Designing a nanobody against the PH domain of lysosomal-trafficking regulator

A tyrosine stands out from one strand of our target, the BEACH-type PH domain of mouse lysosomal-trafficking regulator, at a site that mixes hydrophobic side chains with acidic loops. Our binder is a nanobody of 117 residues. Every structure and binding effect described here is computed, and none is measured.

Target sequence: AASESIRVNRRCISVAPSRETAGELLLGKCGMYFVEDNASDAVESSSLQGELEPASFSWTYEEIKEVHRRWWQLRDNAVEIFLTNGRTLLLAFDNNKVRDDVYQSIL

Starting nanobody: EVQLVESGGGLVQPGRSLTLSCAASGFTISNDYSGWYRQAPGKQRELVAAIIGDTLLYADSVKGRFTISRDNAKNSIYLQMNSLRPEDTALYYCAARGRGRRSSYYWGQGTQVTVSS

A model of the two together, with the target as the first chain:
Amino acid sequence: AASESIRVNRRCISVAPSRETAGELLLGKCGMYFVEDNASDAVESSSLQGELEPASFSWTYEEIKEVHRRWWQLRDNAVEIFLTNGRTLLLAFDNNKVRDDVYQSIL
Amino acid sequence: EVQLVESGGGLVQPGRSLTLSCAASGFTISNDYSGWYRQAPGKQRELVAAIIGDTLLYADSVKGRFTISRDNAKNSIYLQMNSLRPEDTALYYCAARGRGRRSSYYWGQGTQVTVSS
Repeated sequence: AASESIRVNRRCISVAPSRETAGELLLGKCGMYFVEDNASDAVESSSLQGELEPASFSWTYEEIKEVHRRWWQLRDNAVEIFLTNGRTLLLAFDNNKVRDDVYQSIL
Repeated sequence: EVQLVESGGGLVQPGRSLTLSCAASGFTISNDYSGWYRQAPGKQRELVAAIIGDTLLYADSVKGRFTISRDNAKNSIYLQMNSLRPEDTALYYCAARGRGRRSSYYWGQGTQVTVSS
């Protein structure tokens, strides 16, 4: 199994148009990882078996094009990440200090 | 009843080793995520080590000294802690996700590790 050091771990909400999913963001040396708390918010589109696993996601830092500080729900607590494939991630943190730590750590 | 139970903590001298164990009951630990966290007095809880799929993740402060593993047959995760230092003193918690639909992220109650001469 591959191993890597985690520099930062923080709780956050991954915000999508249809849902908000709580979980934990982990920043390693080579990439970032998001681990969802509960499967029911993450995987409603399964069609074959009806059985769903909790999800984790990963991205390499080379897949990140831009990172911006943003407001979410009238709070200055979010980061918007633009990926090279044209998709975006919006992650909301507890407060602006936690958000700023994450923002600077991605760079 | 669903629970994670940590064991193996204690008082040890610097430079010694401990093995922490975490046994799950009432659910099967997912291959997706399991890990160890710690919280020292006056500090926020921090990740120590985790298994995410096929990748092992370690905090910088413990990499090379600590090893995480999972034994699916025993439904348990372990933390081998070598070369312990006073700054490793903390309450250590395990966390794991269960398999299947609607599974949740579970935490143990913690086991105290104190490294002191």

Numbering runs sequentially along each chain and follows no antibody scheme. At the start, the binder's CDR2 loop rests against that tyrosine, target Tyr33, and pairs backbones with the target's N-terminal segment. CDR1 reaches target Val35 and Ser56, while CDR3 meets target Glu36 and the loop around Leu52.

1. Q: Binder Gly98, in CDR3, only grazes target Glu53. Does asparagine in place of Gly98 make this nanobody a better binder?
A: No, it is predicted to be about the same. Asn98 finds no lasting partner. The pose shifts and contacts appear elsewhere, including a hydrogen bond from binder Asn31 to the backbone of target Glu51, without net benefit. We keep the starting design.

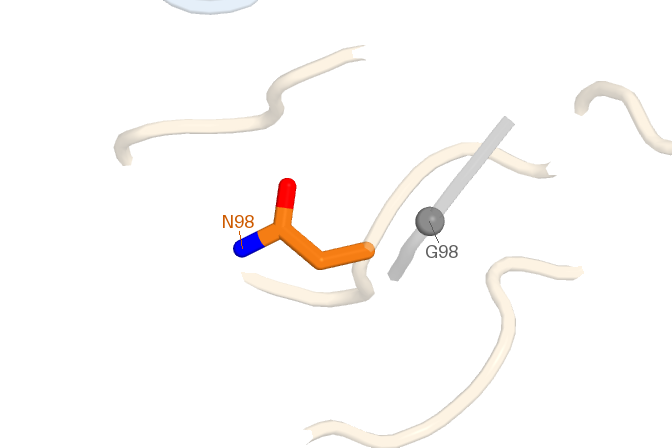
Asparagine (orange) in place of binder Gly98 (gray), with no target residue, otherwise blue, near enough to draw. Only one of the repeated predictions is pictured each time, with dashes for its possible hydrogen bonds; the discussion ignores those that don't recur across predictions.

2. Q: Binder Asp32, in CDR1, hydrogen-bonds to target Ser56. Does tryptophan in place of Asp32 enhance binding?
A: No, it reduces predicted binding, and the nanobody can no longer be placed reliably. A bulky indole may be a poor substitute for a small polar group beside this loop.

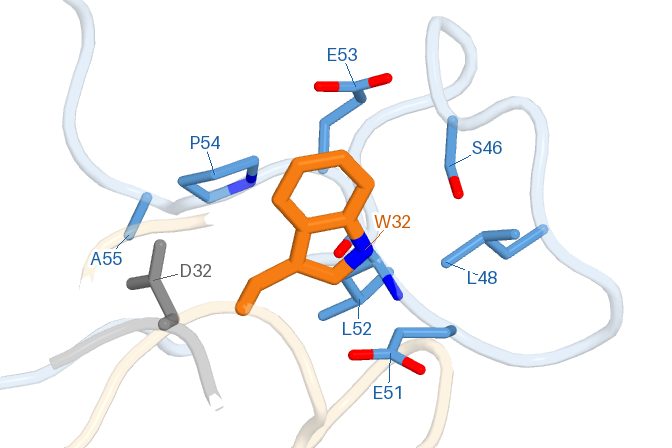
Tryptophan in place of binder Asp32, near the target stretch from Glu51 to Ala55.

3. Q: Binder Tyr33, in CDR1, rests on target Val35, while Arg99, in CDR3, has no lasting partner. Are isoleucine in place of Tyr33 and asparagine in place of Arg99 likely to make the binder stickier?
A: No, it is expected to be less sticky. No dependable pose emerges, so there are no new contacts to read, and we cannot tell which change is responsible.

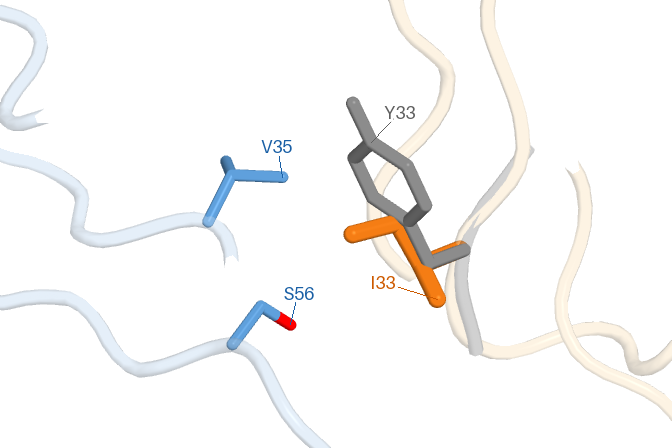
Isoleucine in place of binder Tyr33, with the old binder overlaid on the new pose, beside target Val35 and Ser56.

4. Q: Binder Asp32 bonds to target Ser56. Leu56, in CDR2, lies against target Ser3 and shares backbone hydrogen bonds with Ala2 and Glu4. Do valine in place of Asp32 and valine in place of Leu56 make a better binder?
A: No, the prediction is a worse one, with an uncertain pose. Valine cannot supply aspartate's side-chain hydrogen bond, which may matter, but either change could contribute.

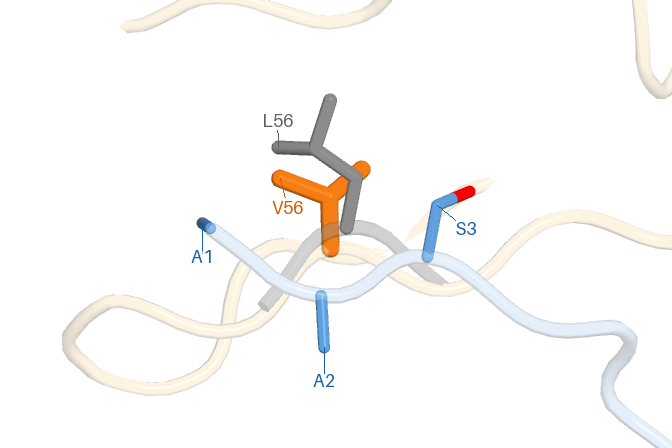
Valine in place of binder Leu56, beside target Ala1, Ala2 and Ser3.

5. Q: Binder Leu56 pairs with the target's N-terminal segment, and Gly100, in CDR3, brushes target Glu53. Does the variant with valine in place of Leu56 and phenylalanine in place of Gly100 enhance binding?
A: No, it reduces computed binding, again without a trustworthy pose. Val56 is common to this setback and the previous one, but it has not been tested alone, and losing a flexible glycine could also hurt.

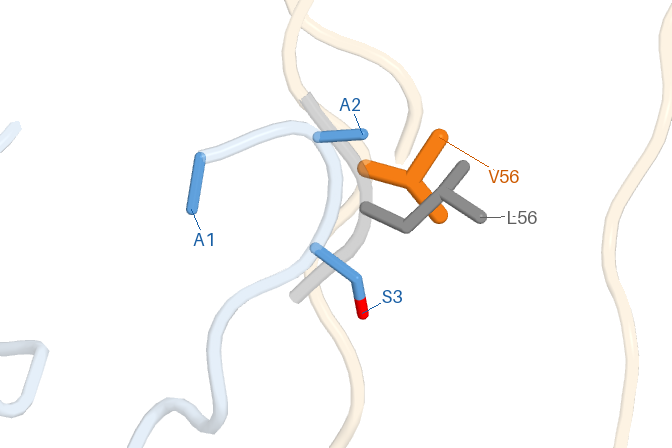
Target Ala1, Ala2 and Ser3 around valine in place of binder Leu56.

6. Q: Binder Arg97, in CDR3, lies against target Glu36 and Ala55 and hydrogen-bonds to their backbones. Is valine in place of Arg97 likely to make the binder stickier?
A: No, it is predicted to be less sticky, and its placement becomes doubtful. Valine has neither arginine's reach nor its hydrogen-bond donors and positive charge, which probably suit this acidic surface.

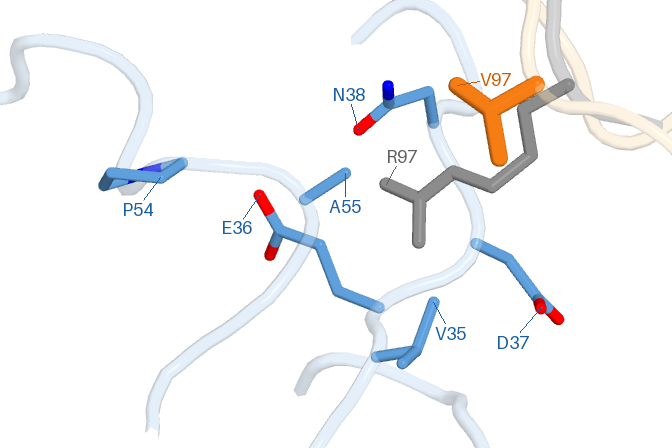
Valine in place of binder Arg97, with target Val35 to Asn38, Pro54 and Ala55.

7. Q: In CDR3, binder Gly100 skims target Glu53, and Arg102 holds nothing steadily. Do lysine in place of Gly100 and isoleucine in place of Arg102 make a better binder?
A: No, the modelled binding is hardly different. Lys100 just reaches target Leu52, and Ile102 settles on target Ala42. The pose shifts, and binder Arg45 gains a salt bridge to target Asp37. New contacts need not add up to a gain, and the starting design remains the best design so far.

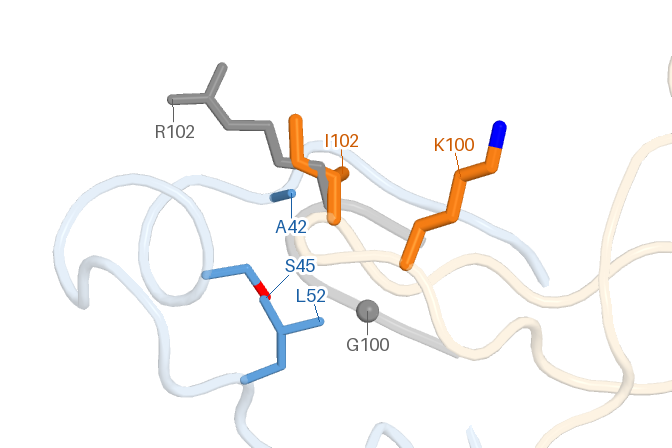
Isoleucine in place of binder Arg102 and lysine in place of Gly100, with the old binder overlaid on the new pose, near target Ala42, Ser45 and Leu52.

8. Q: In CDR3, binder Ser103 makes glancing contact with target Ala39, as binder Tyr105 does with target Asp37 and Asn38. Do alanine in place of Ser103 and arginine in place of Tyr105 enhance binding?
A: Yes, they greatly enhance predicted binding, and both are carried forward. Arg105 forms salt bridges with target Glu24 and Asp37 and pairs backbones with Asp37. Ala103 pairs backbones with target Ala39, and binder Thr55 now touches target Tyr33. Attraction to the two acids plausibly outweighs repulsion from nearby target Arg11, though neither change can take sole credit.

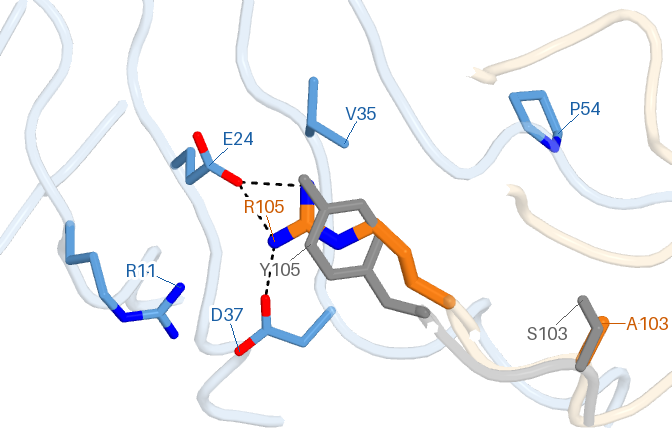
Arginine in place of binder Tyr105 and alanine in place of Ser103, with target Arg11, Glu24, Val35, Asp37 and Pro54.

9. Q: Binder Leu57, in CDR2, nestles among target Glu4, Ile6 and Tyr33, while binder Arg97 touches target Glu36 and bonds to its backbone. Are arginine in place of Leu57 and histidine in place of Arg97 likely to make the binder stickier?
A: No, it is expected to be far less sticky than the best design so far, and no credible pose remains. Putting a charge into a largely hydrophobic patch and shortening the side chain at 97 could both be costly.

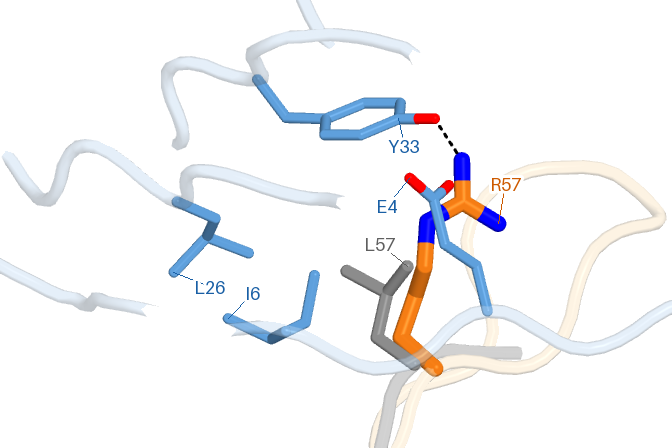
Arginine in place of binder Leu57, among target Glu4, Ile6, Leu26 and Tyr33.

10. Q: Binder Asp32 still hydrogen-bonds to target Ser56. Does tyrosine in place of Asp32 make a better binder?
A: No, it is modelled as a worse one. Tyr32 keeps a hydrogen bond to Ser56 and leans on it, so that bond alone seems insufficient. Binder Arg97 gains a salt bridge to target Glu36, but binder Ala103 and Thr55 lose hold of target Ala39 and Tyr33. The larger ring may disturb the fit elsewhere.

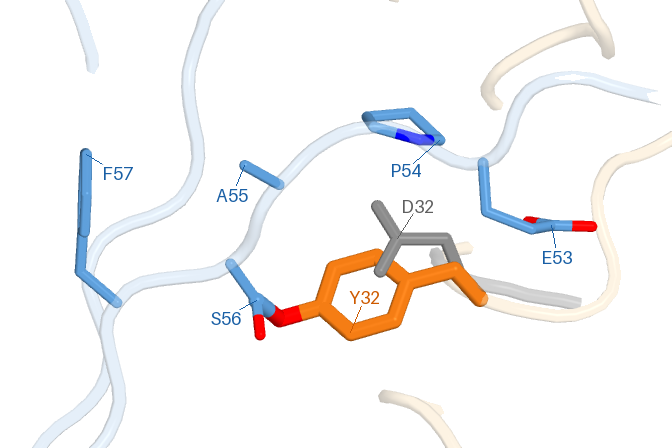
Tyrosine in place of binder Asp32, along target Glu53 to Phe57.

11. Q: Take the same binder aspartate, bonded to target Ser56. Does valine in place of Asp32, on its own, enhance binding?
A: No, it reduces predicted binding. Val32 sits against target Ala55 and Ser56 without the hydrogen bond. Considered with tryptophan and tyrosine, this suggests that the position prefers a side chain both small and polar.

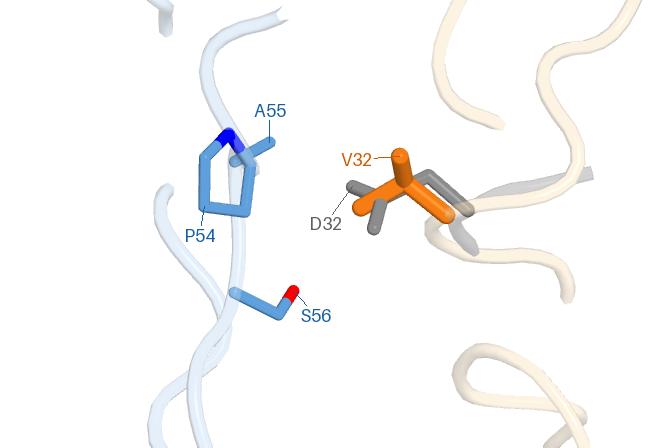
Valine in place of binder Asp32, beside target Pro54, Ala55 and Ser56.

12. Q: Binder Tyr33 rests on target Val35. Is phenylalanine in place of Tyr33 likely to make the binder stickier?
A: Yes, it is predicted to be slightly stickier, and we keep the change. Phe33 still covers Val35, although binder Leu47 loses touch with target Ile6. The hydroxyl appears dispensable against this hydrophobic partner.

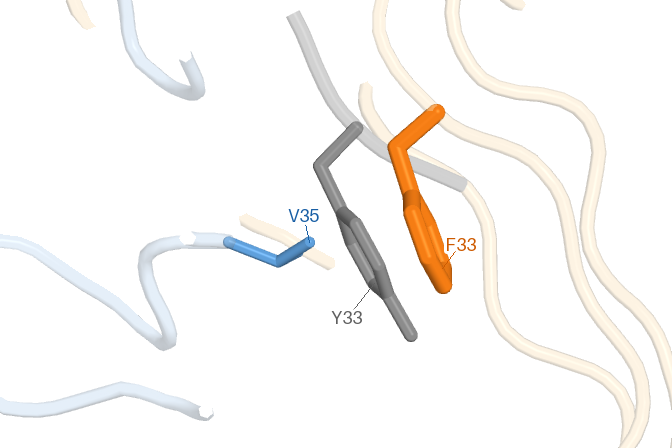
Phenylalanine in place of binder Tyr33, next to target Val35.

13. Q: Binder Phe33 covers target Val35, and Thr55, in CDR2, touches target Tyr33. Do isoleucine in place of Phe33 and arginine in place of Thr55 make a better binder?
A: No, computed binding is about the same, so neither is kept. Ile33 maintains the Val35 contact, while Arg55 forms a salt bridge with target Glu4 and a hydrogen bond with target Tyr33. Losses may offset the gains: binder Leu57 and Lys63 slip off target Glu4, and binder Arg97 no longer lies against target Glu36.

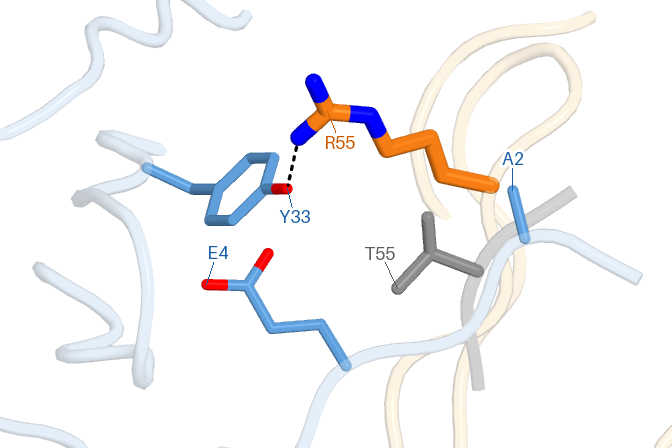
Arginine in place of binder Thr55, with target Ala2, Glu4 and Tyr33.

14. Q: Binder Leu56 touches target Ala1 and Ser3 and pairs backbones with Ala2 and Glu4, while binder Arg102 has no regular partner. Do proline in place of Leu56 and tyrosine in place of Arg102 enhance binding?
A: Yes, they enhance predicted binding, and both are kept. Pro56 retains the Ser3 contact and the Glu4 backbone bond but, lacking an amide hydrogen, loses the bond to Ala2. Tyr102 makes no lasting contact. Binder Ser30, Asn31 and Asp32 gain contacts with target Pro54, Glu53 and Ser56, while some others disappear. Proline may stiffen CDR2 helpfully, but the contacts do not clearly explain the gain or assign it to either change.

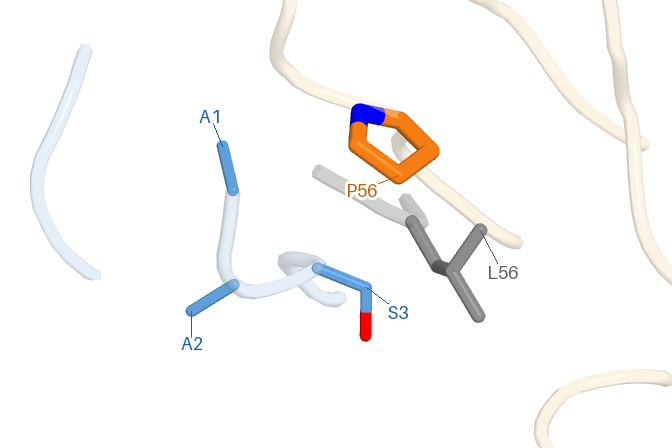
Proline in place of binder Leu56, beside target Ala1, Ala2 and Ser3.

The best design overall comes from trial 14. It carries Phe33, Pro56, Tyr102, Ala103 and Arg105, has a confidently modelled interface, and is predicted to bind far better than the start.

Final nanobody: EVQLVESGGGLVQPGRSLTLSCAASGFTISNDFSGWYRQAPGKQRELVAAIIGDTPLYADSVKGRFTISRDNAKNSIYLQMNSLRPEDTALYYCAARGRGRYASRYWGQGTQVTVSS

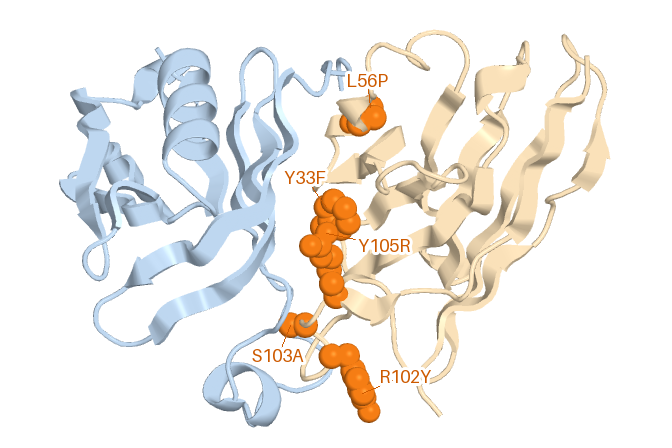
The whole final complex, with the target pale blue, the binder pale orange and side chains that differ from the start as orange spheres.

So what does this target want? The predictions favor long, positive CDR3 side chains that reach its acids: binder Arg105 at target Glu24 and Asp37, and binder Arg97 at target Glu36. Arg105 and Ala103 together bring the largest gain. The predictions also favor a hydrophobic side chain at binder position 33 over target Val35, with phenylalanine slightly ahead of tyrosine, and a small polar aspartate at binder position 32 beside target Ser56.

In CDR2, the favored design pairs the backbone of Pro56 and Tyr58 with the target's N-terminal segment and sets Leu57 against target Ile6 and Tyr33. Binder framework residues Tyr37, Leu47, Asp60 and Lys63 also make contact, though no trial tests them.

The predictions argue against aromatic rings or valine at binder position 32, and against shortening Arg97. They also suggest caution with valine at 56 and arginine at 57, although each appears only alongside another change.